Student: The target is a HAD domain-containing protein from an unclassified Dyella.

Target sequence: MTPKWPGLRGHPVLFCDVDGVLHHNQSGTFCWLPEFHSILDACPWLDVVLSTNWRTGSRAFLLQQLDMSRAETSHLAERVRDVTGPELSGRYKRHDEIVAFARSRGVHRFVALDDAPFPPTCEWVFRTNPDEGIGGDRCREALEFIQRLLAPA

Starting minibinder: MSSSSNELLSEEDQQAYRIFLQVVNNYLVKKGLEPIPVFKRKVTISELDKMVAKNGKNFKVVYEKAMKLDPDSEFGRQFKRFYDKYIKKQ

Predicted complex (target, then binder):
């Protein structure tokens, strides 16, 4: 038996992009994984759905890229629950993919980290600059955004 | 294999190339090596051949690691097709 994605479990969801969030542009360096891991450790009530072009990869492969296969970080692997899809088109396709996933799966409490265009009225996205991602002060700002919108009372 | 073509990679192969480089770069930085630039512009077959000639050993290592983890996904099949087409025979 080879389970794919474990699926949702009723926790608030972070829809997380990779490019321009976890590393510069499309570099593949994943230089901001420590920041990403620290956000997840600070928010133990939060689960992750990957909203990325990488979504056609296997769970094991994606967890390895996210550095969640090491003993020190493997506790985070169960927090990564699913991927969005299918790919849509249009100016706000990333927004539309997330909304479609949230509607179809009954996700009512969520935010996104993404550098893609979103409607200006969207209040649940923390848009990154693709050259900065969640690096430096952006990590604290992203964490505060997530906590403000989703933290339990 | 050598190619002098200035022909652009297809859109599908452009996407596969960028993803392949990203996977390679994750490996390179973990080894303390410099990442390969990933261009936003489309690349030609000749440019890809030059990259393969320069980086072939690392490309092979990364490909083999990826196929152990992800042989049967859509991503893994795209990786294999891309590798066989442009990298394997160099």
């Amino acid at each position: 038996m080879t389970p794919k994605w474990p699926g949702l479990r009723g926790h608030p969801v972070l829809f997380c992009d990779v490019d321009g969030v976890l590393h510069h542009n499309q570099s593949g360096t994943f230089c901001w994984l420590p920041e990403f891991h620290s956000i997840l450790d600070a928010c133990p009530w939060l689960d992750v759905v990957l909203s990325t072009n990488w979504r056609t990869g296997s769970r094991a492969f994606l967890l390895q890229q996210l550095d969640m296969s090491r003993a020190e970080t493997s506790h985070l692997a169960e927090r990564v629950r699913d991927v969005t899809g299918p790919e849509l088109s249009g100016r706000y396709k990333r927004h539309d993919e997330i909304v479609a996933f949230a509607r179809s799966r009954g996700v009512h409490r969520f935010v996104a980290l993404d550098d893609a265009p979103f409607p200006p009225t969207c209040e649940w996205v923390f848009r990154t600059n693709p050259d900065e991602g969640i690096g430096g002060d952006r990590c604290r700002e992203a964490l505060e955004f997530i906590q403000r919108l989703l933290a339990p009372a | 294999m050598s190619s002098s073509s200035n022909e652009l990679l297809s859109e599908e192969d452009q996407q596969a190339y960028r993803i392949f480089l990203q996977v390679v770069n994750n490996y390179l930085v973990k080894k303390g090596l410099e990442p390969i630039p990933v261009f936003k512009r489309k690349v030609t077959i000749s440019e890809l051949d030059k990259m393969v000639a320069k980086n072939g050993k690392n490309f092979k290592v990364v490909y083999e690691k990826a196929m152990k983890l992800d042989p049967d996904s859509e991503f893994g099949r795209q990786f294999k097709r891309f590798y066989d087409k442009y990298i394997k025979k160099q």

All structures and binding effects here are computed predictions, not measurements.

The first mutant carries V23G, N25F and L69R. In the binder's first helix, Val23 rests on the target's Trp54 and Phe61, while Asn25 hydrogen-bonds to the Ser27 backbone and touches Gly28. Leu69, in the second helix, meets target Ser58, Phe61 and Gln64. What is the verdict?

Tutor: Highly detrimental to predicted binding, with no reliable pose. Glycine removes a nonpolar side chain, phenylalanine cannot make asparagine's hydrogen bond, and arginine brings charge near an aromatic patch. Any could be responsible.

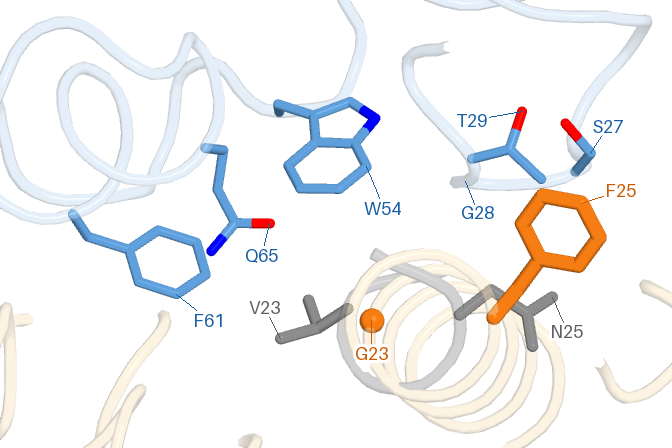
N25F and V23G are laid onto the parent's pose near target Ser27, Trp54 and Phe61, with old side chains gray, new ones orange and target residues blue. Each close-up shows one of several predicted models, with close polar atoms joined by dashes; only those that persist from model to model count as bonds in the text.

Student: Does N25H alone, replacing that partner of target Ser27, make the association less stable?

Tutor: Yes, it is predicted to be far less stable, and no convincing complex forms. Histidine can hydrogen-bond, but its ring probably cannot match the amide's fit against this loop.

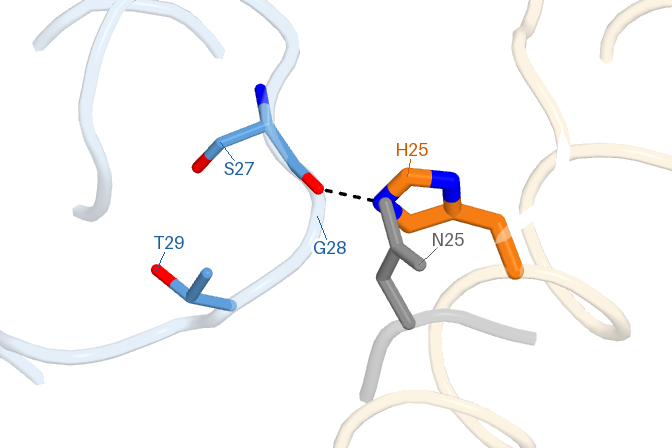
N25H is shown beside target Ser27, Gly28 and Thr29.

Student: Next come Q22A, N25A and S73A. Binder Gln22 hydrogen-bonds to target Asp19 and lies against Gln26, Gly28 and Trp54. Asn25 holds Ser27, and the binder's loop residue Ser73 grazes target Thr56 to Ser58. Tell me what these do to affinity.

Tutor: They lower predicted affinity sharply, leaving the pose uncertain. Removing two amides probably costs their hydrogen bonds, though the three effects cannot be separated.

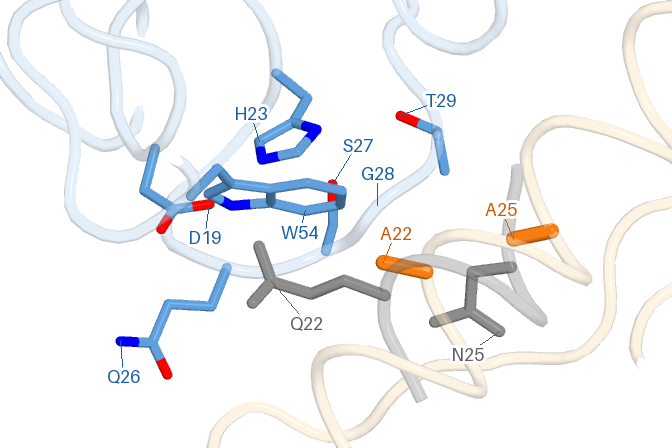
Q22A and N25A are shown near target Asp19, Gln26, Ser27, Gly28 and Trp54.

Student: How should the Q22L, N26S, F75L mutant rank against the parent? Besides Gln22's bond to target Asp19, this involves binder Asn26, which hydrogen-bonds to Gly28 and Gln65 and touches Phe30. Binder Phe75, in the third helix, covers Thr56, Gly57 and Phe61.

Tutor: Far below it in predicted binding. Leu22 still packs but loses Asp19, and Ser26 keeps only the backbone bond to Gly28. Leu75 retains its packing without the parent's backbone bond to Thr56. Binder Phe79 now reaches target Phe61, but that apparently cannot offset the lost hydrogen bonds.

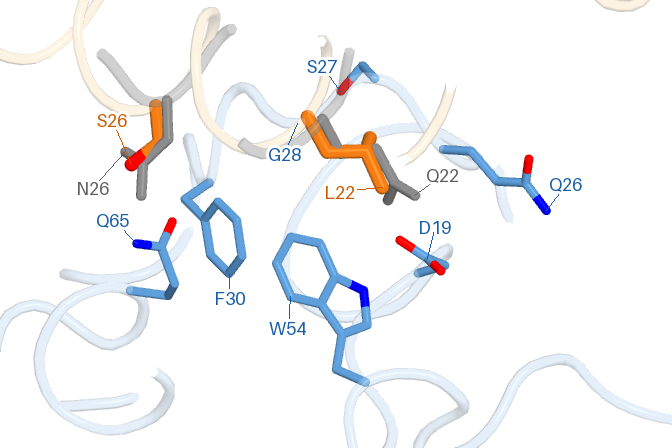
Q22L and N26S are shown with target Asp19, Gly28, Phe30, Trp54 and Gln65.

Student: Is a mutant with P35H, A66W and Q78H worth pursuing? The binder's loop residue Pro35 touches target Thr29, Ala66 brushes Phe61, and Gln78 has no lasting contact.

Tutor: Not for binding, which is predicted to be about unchanged. His35 keeps Thr29, Trp66 leans on Phe61, and His78 makes no regular contact. These positions seem tolerant, but the added bulk brings no evident gain.

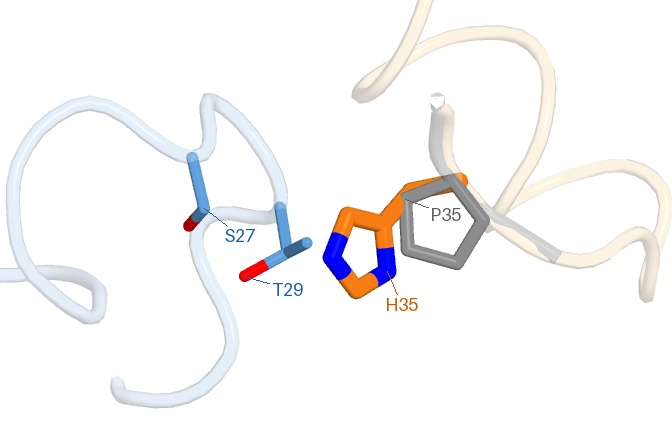
P35H is shown beside target Ser27 and Thr29.

Student: Ile19, in the binder's first helix, has no consistent contact with the target. Should I19L be considered a downgrade?

Tutor: No, it is a predicted upgrade and becomes the parent. Leu19 makes no consistent contact either, although binder Ser73 now settles against target Gly57. Leucine generally suits helices better than isoleucine, which may help, but the contacts offer no direct explanation.

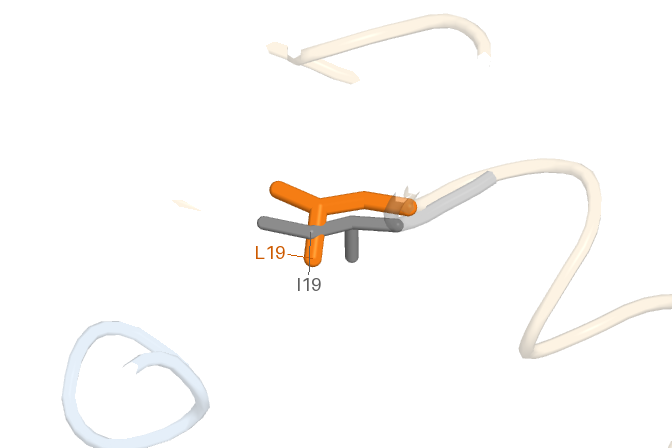
I19L is shown with no target residue close enough to draw.

Student: What is the verdict on V23N, N26V and K40Q? Binder Val23 sits on target Trp54 and Phe61, Asn26 bonds to Gly28 and Gln65, and the binder's loop residue Lys40 skims Gln26.

Tutor: Strongly detrimental in the prediction, with no trustworthy pose. The likely trouble is mismatched chemistry, with a polar amide facing aromatic rings and a nonpolar valine where a side chain made hydrogen bonds. No replacement is isolated, however.

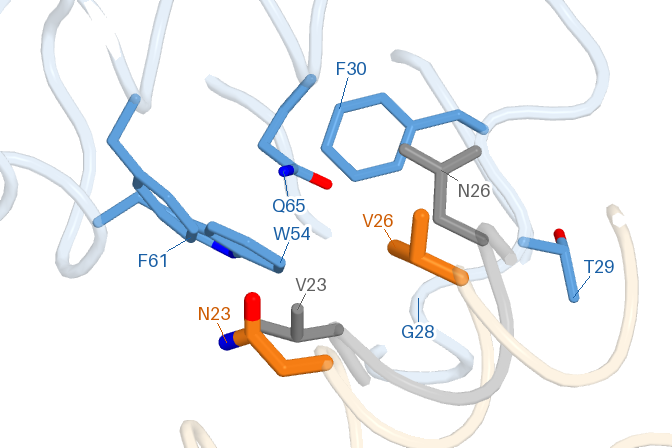
N26V and V23N are shown near target Gly28, Phe30, Trp54, Phe61 and Gln65.

Student: Do F39D, N55Y and F75M make the association less stable? Binder Phe39 and Asn55 have no regular target partners, while Phe75 lies on Thr56, Gly57 and Phe61.

Tutor: No, it is predicted to become more stable, and all three pass into the new parent. Met75 keeps those contacts and the backbone bond to Thr56, and adds target Trp54, which binder Leu19 now touches too. Flexible methionine may let the patch fit together better, though Asp39 and Tyr55 could contribute without steadily touching the target.

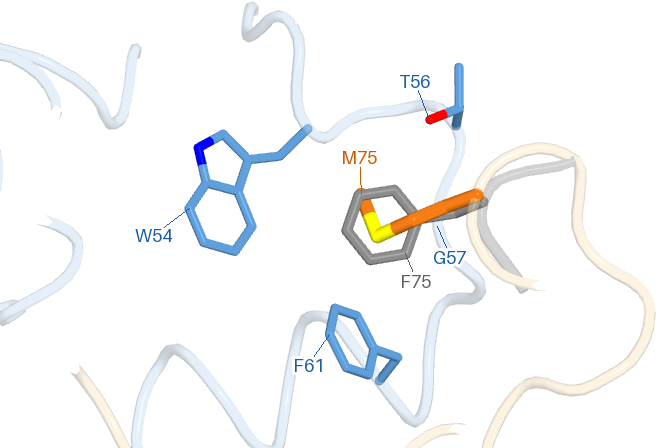
F75M is shown against target Trp54, Thr56, Gly57 and Phe61.

Student: Tell me what N26R, V38T and M75F do to affinity. Binder Asn26 bonds twice to target Gln65, Val38 in the loop barely reaches Gln26 and Ser27, and Met75 spans the patch from Trp54 to Phe61.

Tutor: They lower predicted affinity. Arg26 keeps the bond to Gln65's backbone but not its side chain, while Thr38 gains one to the target's Gln26 backbone. Neither Phe75 nor Leu19 touches Trp54, and binder Asn25 loses Gly28. Poorer packing may outweigh the new bond.

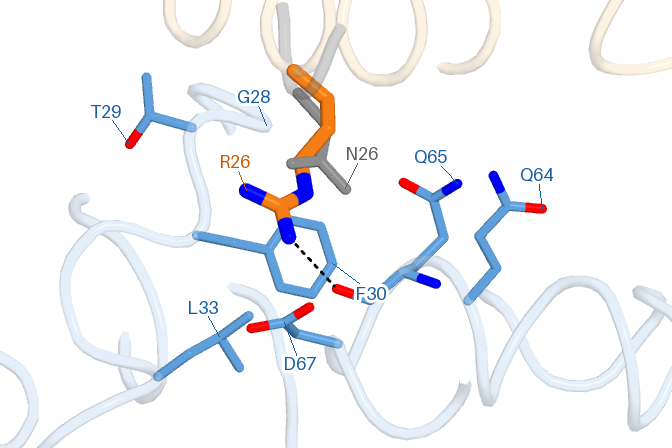
N26R is shown near target Gly28, Phe30, Gln65 and Asp67.

Student: How does N26R rank when combined with Q14N and Q15S? It again replaces the partner of target Gln65, while neither first-helix glutamine has a steady target contact.

Tutor: About level with the parent in predicted binding, so the parent stays. Asn14 and Ser15 form no steady contacts. Arg26 holds Gly28, Phe30 and the Gln65 backbone, while Asn25 again loses Gly28. Arginine thus seems tolerable, which points to V38T or M75F in the previous mutant.

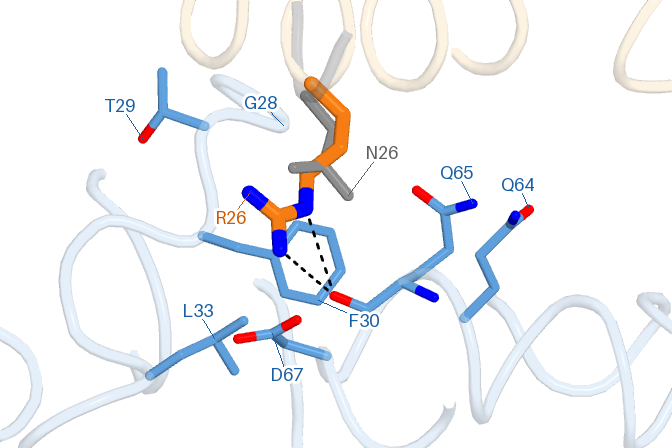
N26R is shown with target Gly28, Phe30, Gln64 and Gln65.

Student: Is N25D worth pursuing? The binder's asparagine bonds to the target's Ser27 backbone and rests on Gly28.

Tutor: No, it is predicted to bind far worse. Asp25 only grazes those residues, and binder Pro35 loses target Thr29. Aspartate has nearly the same shape, but is charged and cannot donate a side-chain hydrogen bond. Together with the histidine result, this suggests the site needs both asparagine's size and its neutral amide.

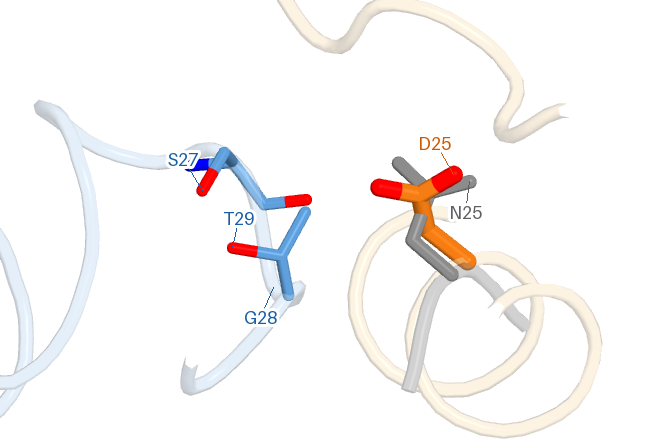
N25D is shown beside target Ser27, Gly28 and Thr29.

Student: Is the N26R, K65Q, M75F mutant a downgrade? Binder Asn26 contacts target Gly28, Phe30 and Gln65, and Met75 contacts Trp54, Thr56, Gly57 and Phe61. Binder Lys65 has no persistent partner.

Tutor: Yes, a predicted downgrade. Arg26 behaves as before, and the binder's new Gln65 finds no partner. Phe75 does reach Trp54 here, yet Leu19 again loses it, and Asn25 loses Gly28. Both mutants restoring Phe75 fare worse, whereas Arg26 with Met75 holds level. That suggests methionine is preferable, perhaps because it lets Leu19 pack.

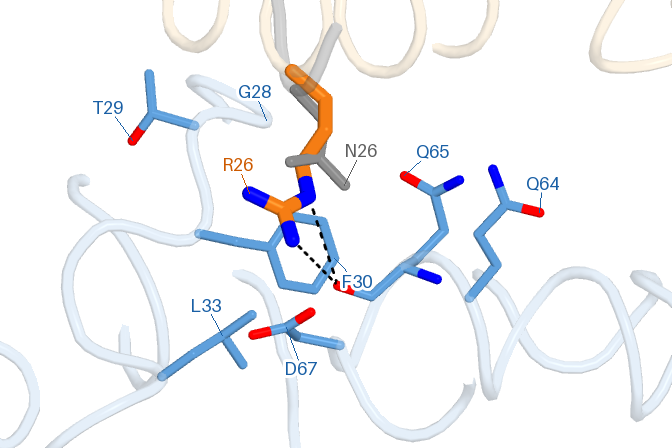
N26R is shown near target Phe30, Leu33, Gln65 and Asp67.

Student: Binder Leu69 nestles against target Ala60, Phe61 and Gln64. What is the verdict on L69F?

Tutor: Detrimental to predicted binding. Phe69 touches the same three residues, but binder Gln22 loses a hydrogen bond to the target's Gln26 backbone. The larger ring may shift how the binder sits.

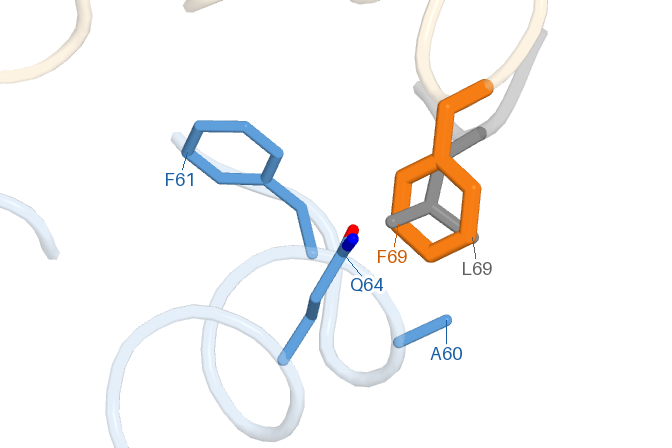
L69F is shown against target Ala60, Phe61 and Gln64.

Student: Do V29L, P35R and D70V make the association less stable? Binder Val29 and Pro35 both touch target Thr29. Asp70, in a binder loop, hydrogen-bonds to Ser58's backbone and side chain and contacts Phe61.

Tutor: Yes, much less stable by prediction. Leu29 keeps Thr29, Arg35 scarcely reaches it, and Val70 keeps only Phe61. Binder Gln22, Asn25 and Asn26 also each lose a contact with the target's Gln26 to Gly28 stretch. Losing the Ser58 bonds is a plausible cause, but the other replacements may contribute.

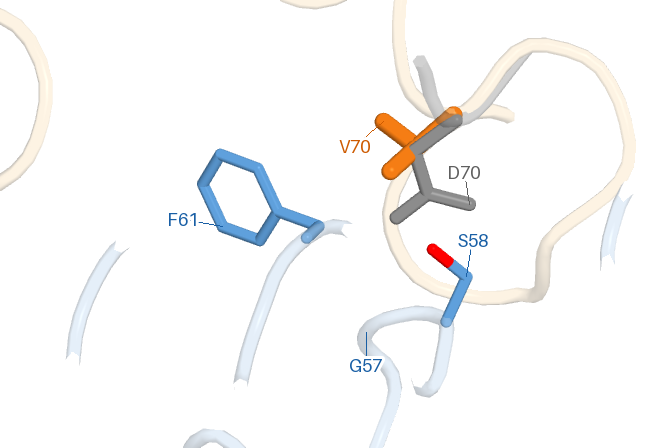
D70V is shown beside target Gly57, Ser58 and Phe61.

Student: Tell me what V23I, K30R and K40L do to affinity. Binder Val23 lies on target Trp54 and Phe61, Lys30 brushes Gln64 and Asp67, and Lys40 brushes Gln26.

Tutor: They leave predicted affinity about unchanged. Ile23 keeps both aromatic partners. Arg30 bonds to the Gln64 and Gln65 backbones and touches Asp67, Leu40 meets target Gln26, and binder Val38 meets Ser27. The contacts do not explain why these additions bring no gain.

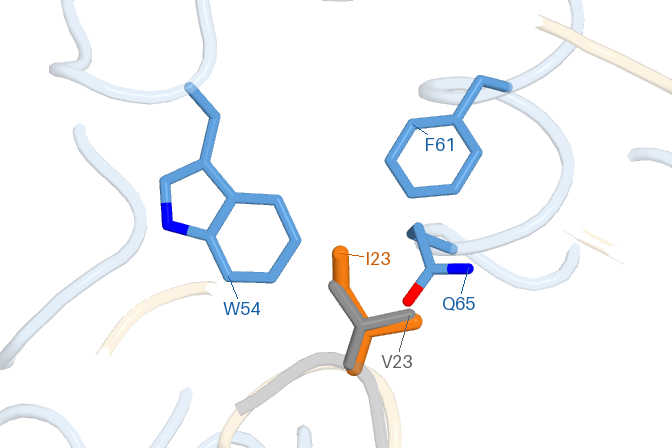
V23I is shown with target Trp54, Phe61 and Gln65.

Student: Which design is best overall, and what does this target want?

Tutor: The best carries I19L, F39D, N55Y and F75M. It has a confidently modelled interface and better predicted binding than the start.

Final sequence: MSSSSNELLSEEDQQAYRLFLQVVNNYLVKKGLEPIPVDKRKVTISELDKMVAKYGKNFKVVYEKAMKLDPDSEMGRQFKRFYDKYIKKQ

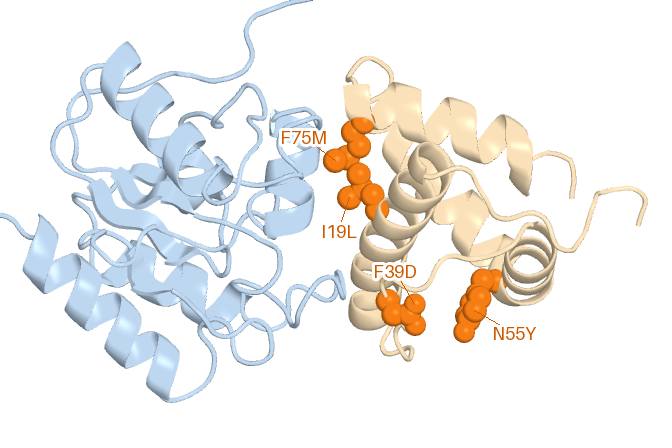
The whole final complex is shown with the target pale blue, the binder pale orange and the changed side chains as orange spheres.

Tutor: The predictions favor nonpolar side chains around the target's Trp54 and Phe61: leucine at binder positions 19 and 69, valine or possibly isoleucine at 23, and probably methionine over phenylalanine at 75.

Around that patch, they favor well-matched hydrogen bonds. The clearest case is binder Asn25 against the target's Ser27 backbone, where histidine and aspartate are each very costly. Evidence from combined replacements also supports keeping binder Gln22 for target Asp19, Asn26 for Gly28 and Gln65, and Asp70 for Ser58, although arginine appears acceptable at 26.

They argue against replacing those polar residues with small or nonpolar ones, putting glycine or asparagine at 23, or introducing phenylalanine at 69. Extra contacts at the rim do not by themselves improve predicted binding.